# Minibinder design review: hypoxanthine phosphoribosyltransferase

The target is hypoxanthine phosphoribosyltransferase.

Target sequence: MKERVEVMISADAISKRLEEMAEQIYEDFGGEQVELVCVLKGAVMTLTELSKRLKMPVTMSFMDVSSYGNGTESSGKIKILRDLDEDISGKNVLLIEDIIDSGRTLSHLRDLLLKREPKSFKICTLLDKPDRRVADVPVDYVGFTIPDAFVVGYGLDYAQRYRNLNYVGILHFDEA

Starting binder sequence: ETIEEKFRREYKLYSYGYGYHLRKFKKSKSEKRRRFALRRMRRGLREIKEAYESFLEDKKREAQ

The predicted pose of the binder on its target:
Amino acid sequence: MKERVEVMISADAISKRLEEMAEQIYEDFGGEQVELVCVLKGAVMTLTELSKRLKMPVTMSFMDVSSYGNGTESSGKIKILRDLDEDISGKNVLLIEDIIDSGRTLSHLRDLLLKREPKSFKICTLLDKPDRRVADVPVDYVGFTIPDAFVVGYGLDYAQRYRNLNYVGILHFDEA
Amino acid sequence: ETIEEKFRREYKLYSYGYGYHLRKFKKSKSEKRRRFALRRMRRGLREIKEAYESFLEDKKREAQ
């Protein structure tokens, strides 16, 4: 198998879109402080680059989750590998993800975080892949809506590779 | 990547997003979701226009 990466979304396009989203987020939260909740590892690049453009005070929290996997991907049930260190009750929370596709894992995570009673709760994803959608989740800020393709870069990986690309690319598997 | 290949790549992406949000707008029953879809449709049209303008500017610079 030979791997090849085709550019889908350039670094410049991502930078411009992050600026636009940061402006909208600032307006929507009325300039109030926001707790950014980052889902490790894929959302790290989006979190850091978005946060640099946000003009209200921000704080950051990180969590690590996995879906239960053993050929039963339809469950969407999550396992919290590392939970947030601090309480989000009463805070303006913005959940940052790299991509939503099926929506099942994100739906479960949304429900879990809402039970902690934040003051407000909104979701931002860099990518939205709606052709794979099975669970309707309200995503308040979407960087890019993309077709059904296997994407890497800007934090998204294949076997831990390609996360550090400054663009989003389509990963192709060519016969050797 | 050629100037033409870049424009085709960008056009394909942004027109996909526009088409999806147009369908979501037409099928949505929630006023909030309709407004959300409408804003994303308008963004998609702006993105397409800007991609075309960038293409024209790139072609002009190539000729210089």

All structures here are computed rather than measured, so every effect on binding is a prediction.

## Helix 1 and the target strand and loops

The first mutant combines R9->Q, L13->I, Y16->F and Y20->I on binder helix 1 and is predicted to bind far worse than the starting design. Originally, binder R9 and L13 rest against the target strand from V7 to I9, while binder Y16 and Y20 cover the target loops around P130 and T145. The mutant cannot be placed reliably on the target, and no single mutation can be blamed. The starting design remains the parent sequence, the best design so far and the basis for the next mutant.

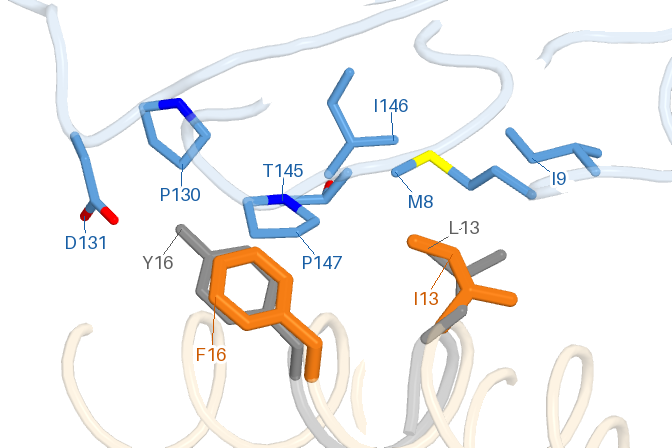
L13->I and Y16->F, with old side chains in gray, new ones in orange and target residues, including I9, D131 and I146, in blue. Dashes in these pictures mark polar contacts in a single prediction; some don't hold up in repeat predictions, and the text doesn't count them.

Pairing H21->F with R40->Q is computed to be favorable. Binder H21 hydrogen-bonds to target T145, which the phenylalanine only grazes. Binder R40 bonds to the backbone of target V139 and leans on V142, whereas the glutamine has no lasting partner. These losses do not explain the gain, although a new hydrogen bond from binder R43 to the backbone of target G143 may contribute. Both mutations enter the parent sequence.

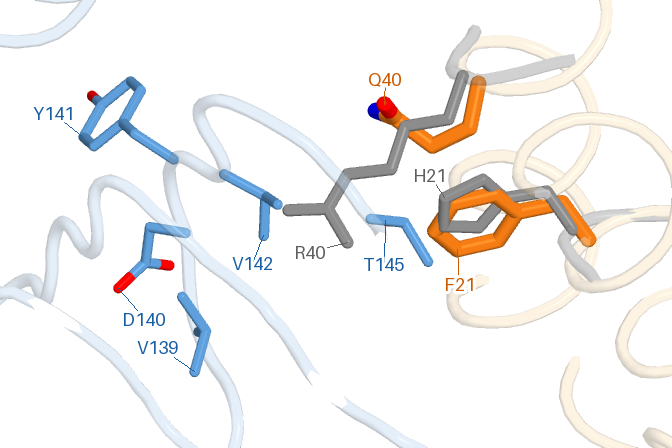
R40->Q and H21->F beside target V139, V142 and T145.

L13->A alone gives a far poorer predicted binder. In the parent sequence, L13 nestles against target I9 and I146, joining the strand and a loop through hydrophobic contact. With alanine, no dependable binding arrangement emerges, probably because a methyl group cannot reach across to these isoleucines.

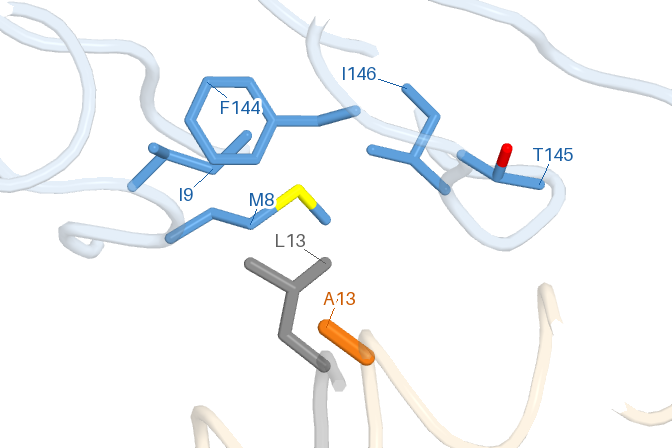
L13->A with target M8, I9 and I146.

L13->S is also predicted to be very harmful, and it leaves the binder's position uncertain. Serine is short and polar, so it likely fails to cover target I9 and I146 while bringing a hydroxyl near surfaces that cannot hydrogen-bond to it. The parent sequence keeps its leucine.

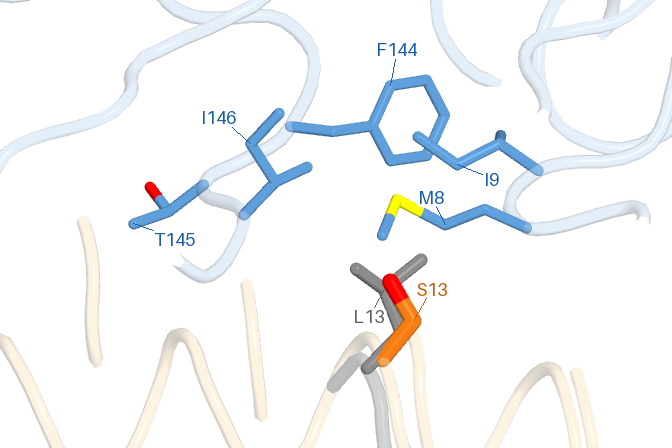
L13->S near target I9, F144 and I146.

The mutant with Y16->K and Y20->V is expected to be a much weaker binder. Binder Y16 lies along target T145, I146 and P147 and hydrogen-bonds to D131, while binder Y20 sits against target P130 and T145. The mutant has no well-defined fit. Flexible, charged lysine and short valine plausibly make poor substitutes for broad rings beside prolines, though their effects are not separated.

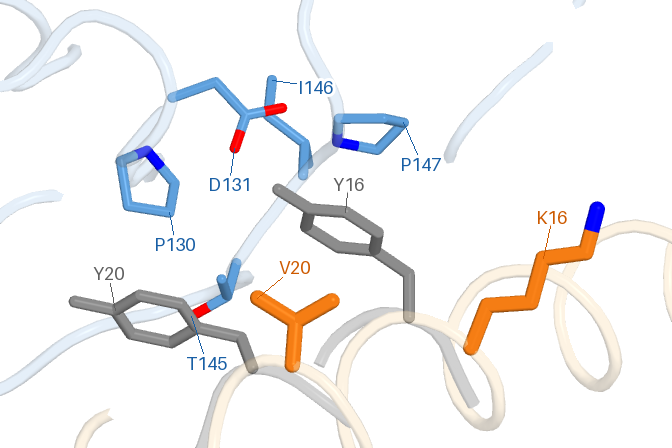
Y16->K and Y20->V overlaid on the parent's pose, with target P130, D131 and P147.

Together, R9->E and L13->F are computed to be strongly unfavorable. Binder R9 lies against target V7 and M8, and glutamate shortens that side chain and reverses its charge. Phenylalanine keeps binder position 13 hydrophobic but may be too bulky beside target I9 and I146. No trustworthy complex results, and either mutation could be responsible.

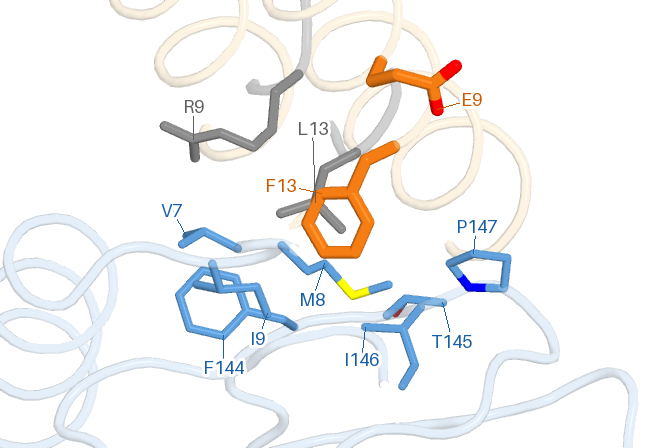
L13->F and R9->E alongside target V7, M8, I9 and I146.

## Contacts across both helices

Combining L13->A, G17->E, R33->Q and F36->K yields a much poorer predicted binder with no settled placement. Glutamine removes the charge behind binder R33's salt bridge to target D136. New charges appear where binder G17 skims target T145 and binder F36 brushes target V139 and D140. Since L13->A is very damaging by itself, the result says little about the other mutations.

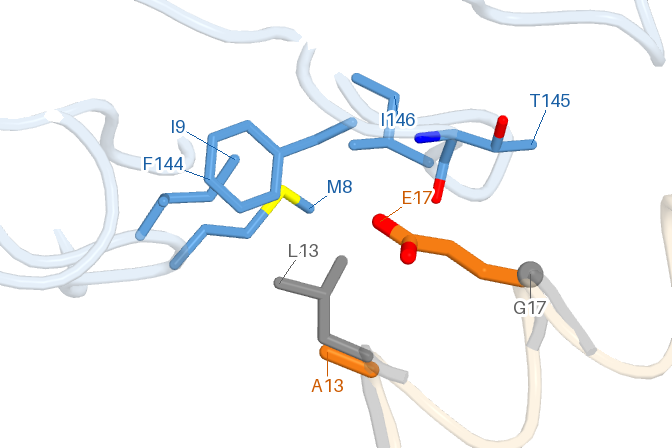
L13->A and G17->E superimposed on the parent's pose, near target I9, T145 and I146.

A mutant carrying R9->E, Y16->I, Y20->K and R46->M is predicted to bind far worse. It gives up the binder rings that face target P130 and P147, alters the contact with target V7 and M8, and cannot form the salt bridge from binder R46 to target E20. Its own contacts are unresolved, so the cost of each loss is unknown.

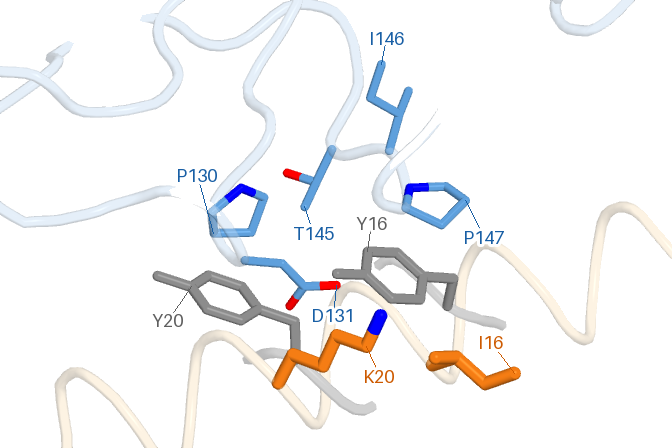
Y16->I and Y20->K laid over the parent's pose, with target P130, D131 and T145.

R43->Q with R46->I, both on helix 2, is predicted to be severely harmful. Binder R43 lies against target R17, despite their shared positive charge, and hydrogen-bonds to the backbone of target V142 and G143. Glutamine would relieve the repulsion but has less reach, and isoleucine cannot replace binder R46's salt bridge to target E20. The mutant finds no reliable orientation, suggesting that the losses outweigh any relief.

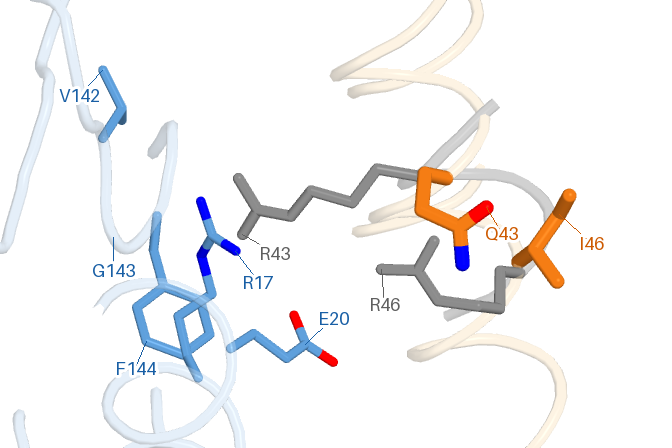
R43->Q and R46->I mapped onto the parent's pose, beside target R17, E20 and G143.

The set Y14->F, Y16->W, Y20->M and R33->K is computed to be highly unfavorable. Each exchange looks fairly mild, yet together they disturb binder Y14 against target F144, the binder rings over the target loops, and the salt bridge to target D136. No clear binding mode survives. Shape may matter here as well as chemical class, though the responsible position is unknown.

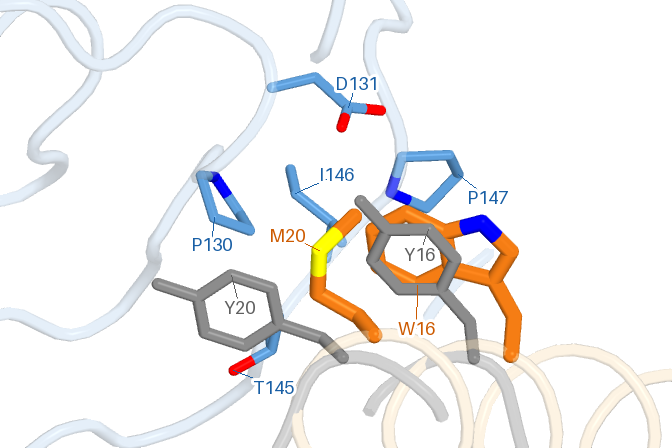
Y16->W and Y20->M with target P130, D131, T145 and P147.

With L13->F, G17->L, F21->Q and R43->K, the design is expected to be a far weaker binder, and its placement is ambiguous. The first two mutations add bulk facing target I9, I146 and T145, which could hold helix 1 away from the surface. The others alter a slight contact with target T145 and remove the arginine that bonds to the target backbone, so crowding is only one possible cause.

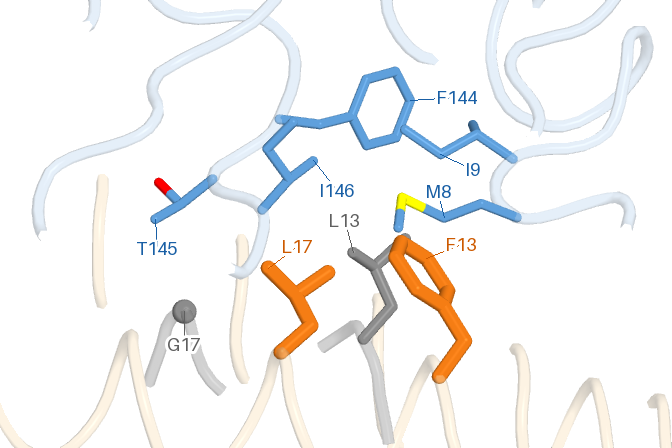
L13->F and G17->L next to target I9, T145 and I146.

## The surface around target F144

Y14->H on its own is predicted to bind worse. Binder Y14 rests against target F144, while histidine makes only a glancing contact. The smaller, more polar ring probably buries less of this hydrophobic side chain. The binder still has a defined position, but the parent sequence retains tyrosine.

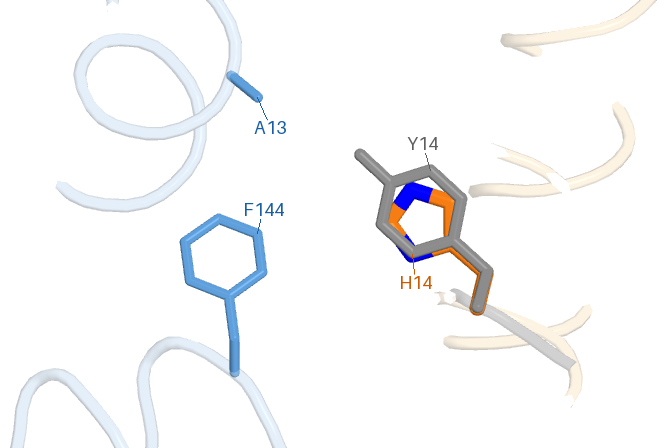
Y14->H beside target A13 and F144.

The mutant bearing R9->L, Y14->E, F21->L and E50->D is a far poorer predicted binder, with no dependable fit. Glutamate puts a charge where binder Y14 meets target F144, a likely cost given the histidine result. However, binder R9's contact with the target strand is altered too, as are the faint contacts of binder F21 with target T145 and binder E50 with target K16.

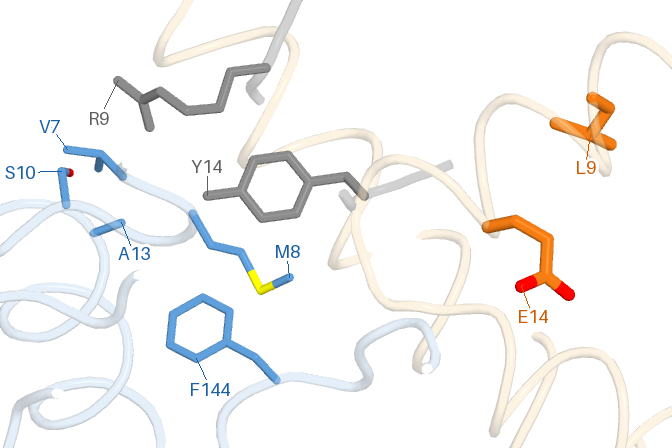
R9->L and Y14->E overlaid on the parent's pose, with target V7, M8 and F144.

## Helix 2 and the target helix

R43->Y alone is predicted to bind better. Tyrosine keeps the contact with target R17 without placing a positive charge beside it, and an aromatic ring is generally a good partner for arginine. This seems to outweigh losing the hydrogen bonds to the backbone of target V142 and G143.

Neighboring contacts also shift. Binder Q40 gains a hydrogen bond to target R17 and binder E47 forms a salt bridge with target K16, although binder R46 now sits near that same positive lysine. Y43 joins F21 and Q40 in the parent sequence.

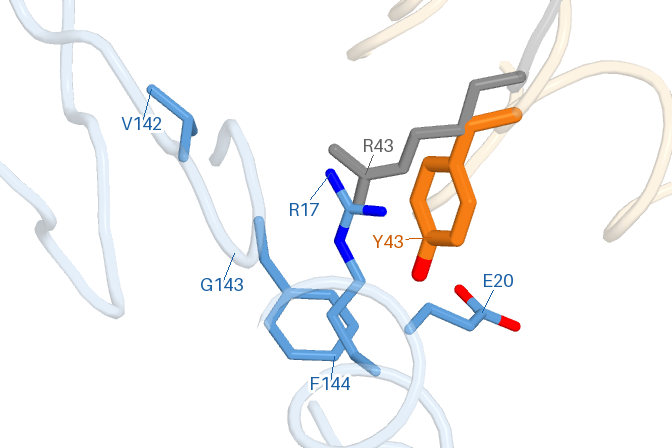
R43->Y with target R17, E20, V142 and G143.

## The target loops and their surroundings

Y16->L together with R39->Y is computed to be very unfavorable and leaves the complex poorly defined. Leucine lacks both the flat ring that binder Y16 spreads over target T145 to P147 and the hydroxyl that reaches target D131. Binder R39 only brushes target Q24, so position 16 is the likelier cause, though it is not isolated.

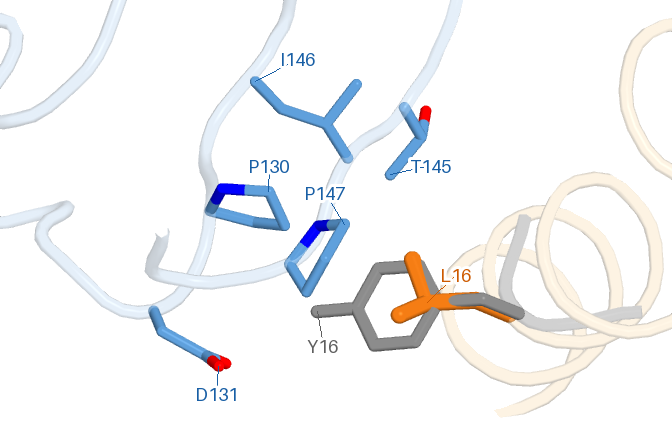
Y16->L near target D131, T145, I146 and P147.

The combination of F7->Y, R8->E, Y16->F and F21->H is expected to be a stronger binder. Binder F16 loses the hydrogen bond to target D131 but still covers T145, I146 and P147, suggesting that the ring matters more than the hydroxyl. Binder F21, which by now rests against target T145, reverts to histidine and recovers the original hydrogen bond.

Binder R39 also settles against target Q24, while binder positions 7 and 8 make no persistent target contact before or after. The gain cannot be assigned to one mutation, and all four pass into the parent sequence.

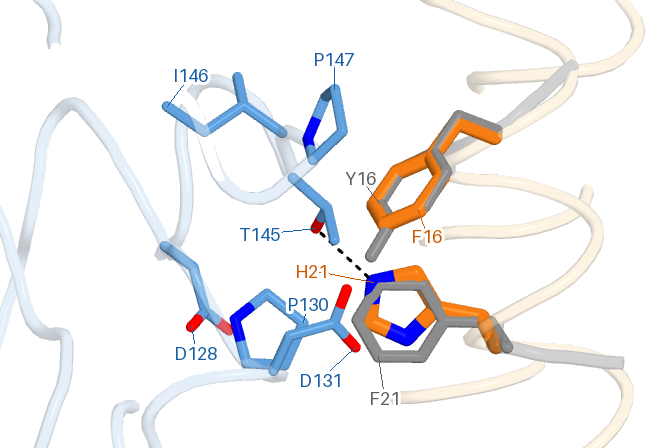
Y16->F and F21->H with target D131, T145, I146 and P147.

Y20->R is predicted to be harmful. Binder Y20 touches target P130 and T145. Arginine stays against P130 and adds a salt bridge to target D131, but loses T145. The new charge pair apparently does not repay the loss of the ring's fit, perhaps because charged groups are already well satisfied by water.

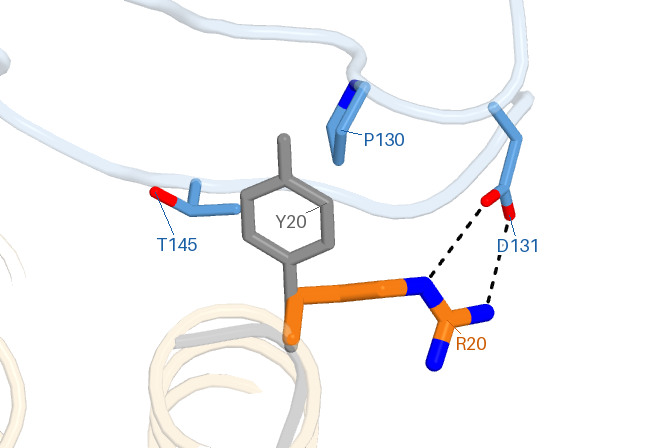
Y20->R beside target P130, D131 and T145.

Introducing R9->I, Y20->I, Q40->F and R46->Y makes a much poorer predicted binder. Phenylalanine cannot reproduce binder Q40's hydrogen bond to target R17, nor tyrosine binder R46's salt bridge to target E20. The isoleucines also reshape the contacts with the target strand and P130. With no reliable placement to examine, these effects cannot be untangled, and the parent sequence stands.

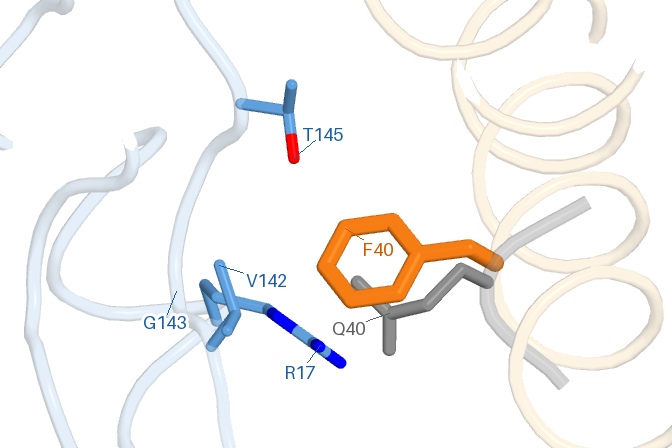
Q40->F with target R17, V142, G143 and T145.

## The whole interface

The best design overall is: ETIEEKYEREYKLYSFGYGYHLRKFKKSKSEKRRRFALRQMRYGLREIKEAYESFLEDKKREAQ

It differs from the start by F7->Y, R8->E, Y16->F, R40->Q and R43->Y. It is predicted to bind far better than the starting design, and its interface is modeled with confidence.

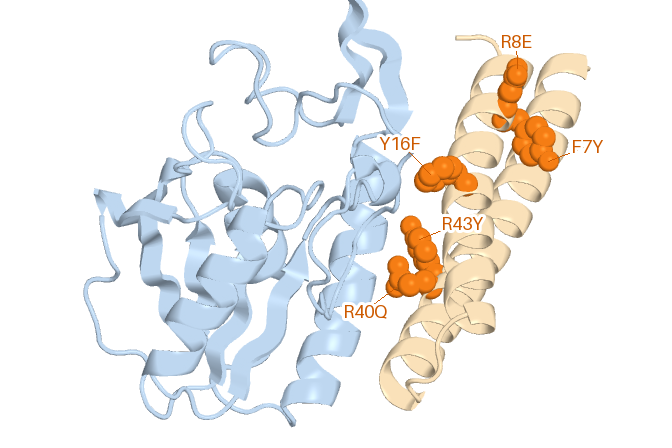
The final complex, with the target in pale blue, the binder in pale orange and side chains that differ from the start as orange spheres.

On binder helix 1, the predictions favor closely fitted hydrophobic and aromatic side chains. Single mutations support leucine at 13 against target I9, tyrosine at 14 against target F144, and tyrosine at 20 against target P130 and T145. Combined mutations suggest, less firmly, phenylalanine or tyrosine at 16 along target T145 to P147, and arginine at 9 beside target V7 and M8. Histidine at 21 offers a hydrogen bond to target T145, though phenylalanine also appears in improved designs.

On binder helix 2, they favor neutral partners for target R17: tyrosine at 43 and, less certainly, glutamine at 40. Around these, binder F36 lies against target D140 and V142, and binder R39 against target Q24. Salt bridges link binder K32, R33 and R46 to target D140, D136 and E20 respectively, and binder E47 and E50 to target K16, although none is tested alone.

The predictions argue against a small or polar residue at binder position 13, a smaller polar ring at 14, trading the ring at 20 for a salt bridge, and a positive charge at 43 beside target R17.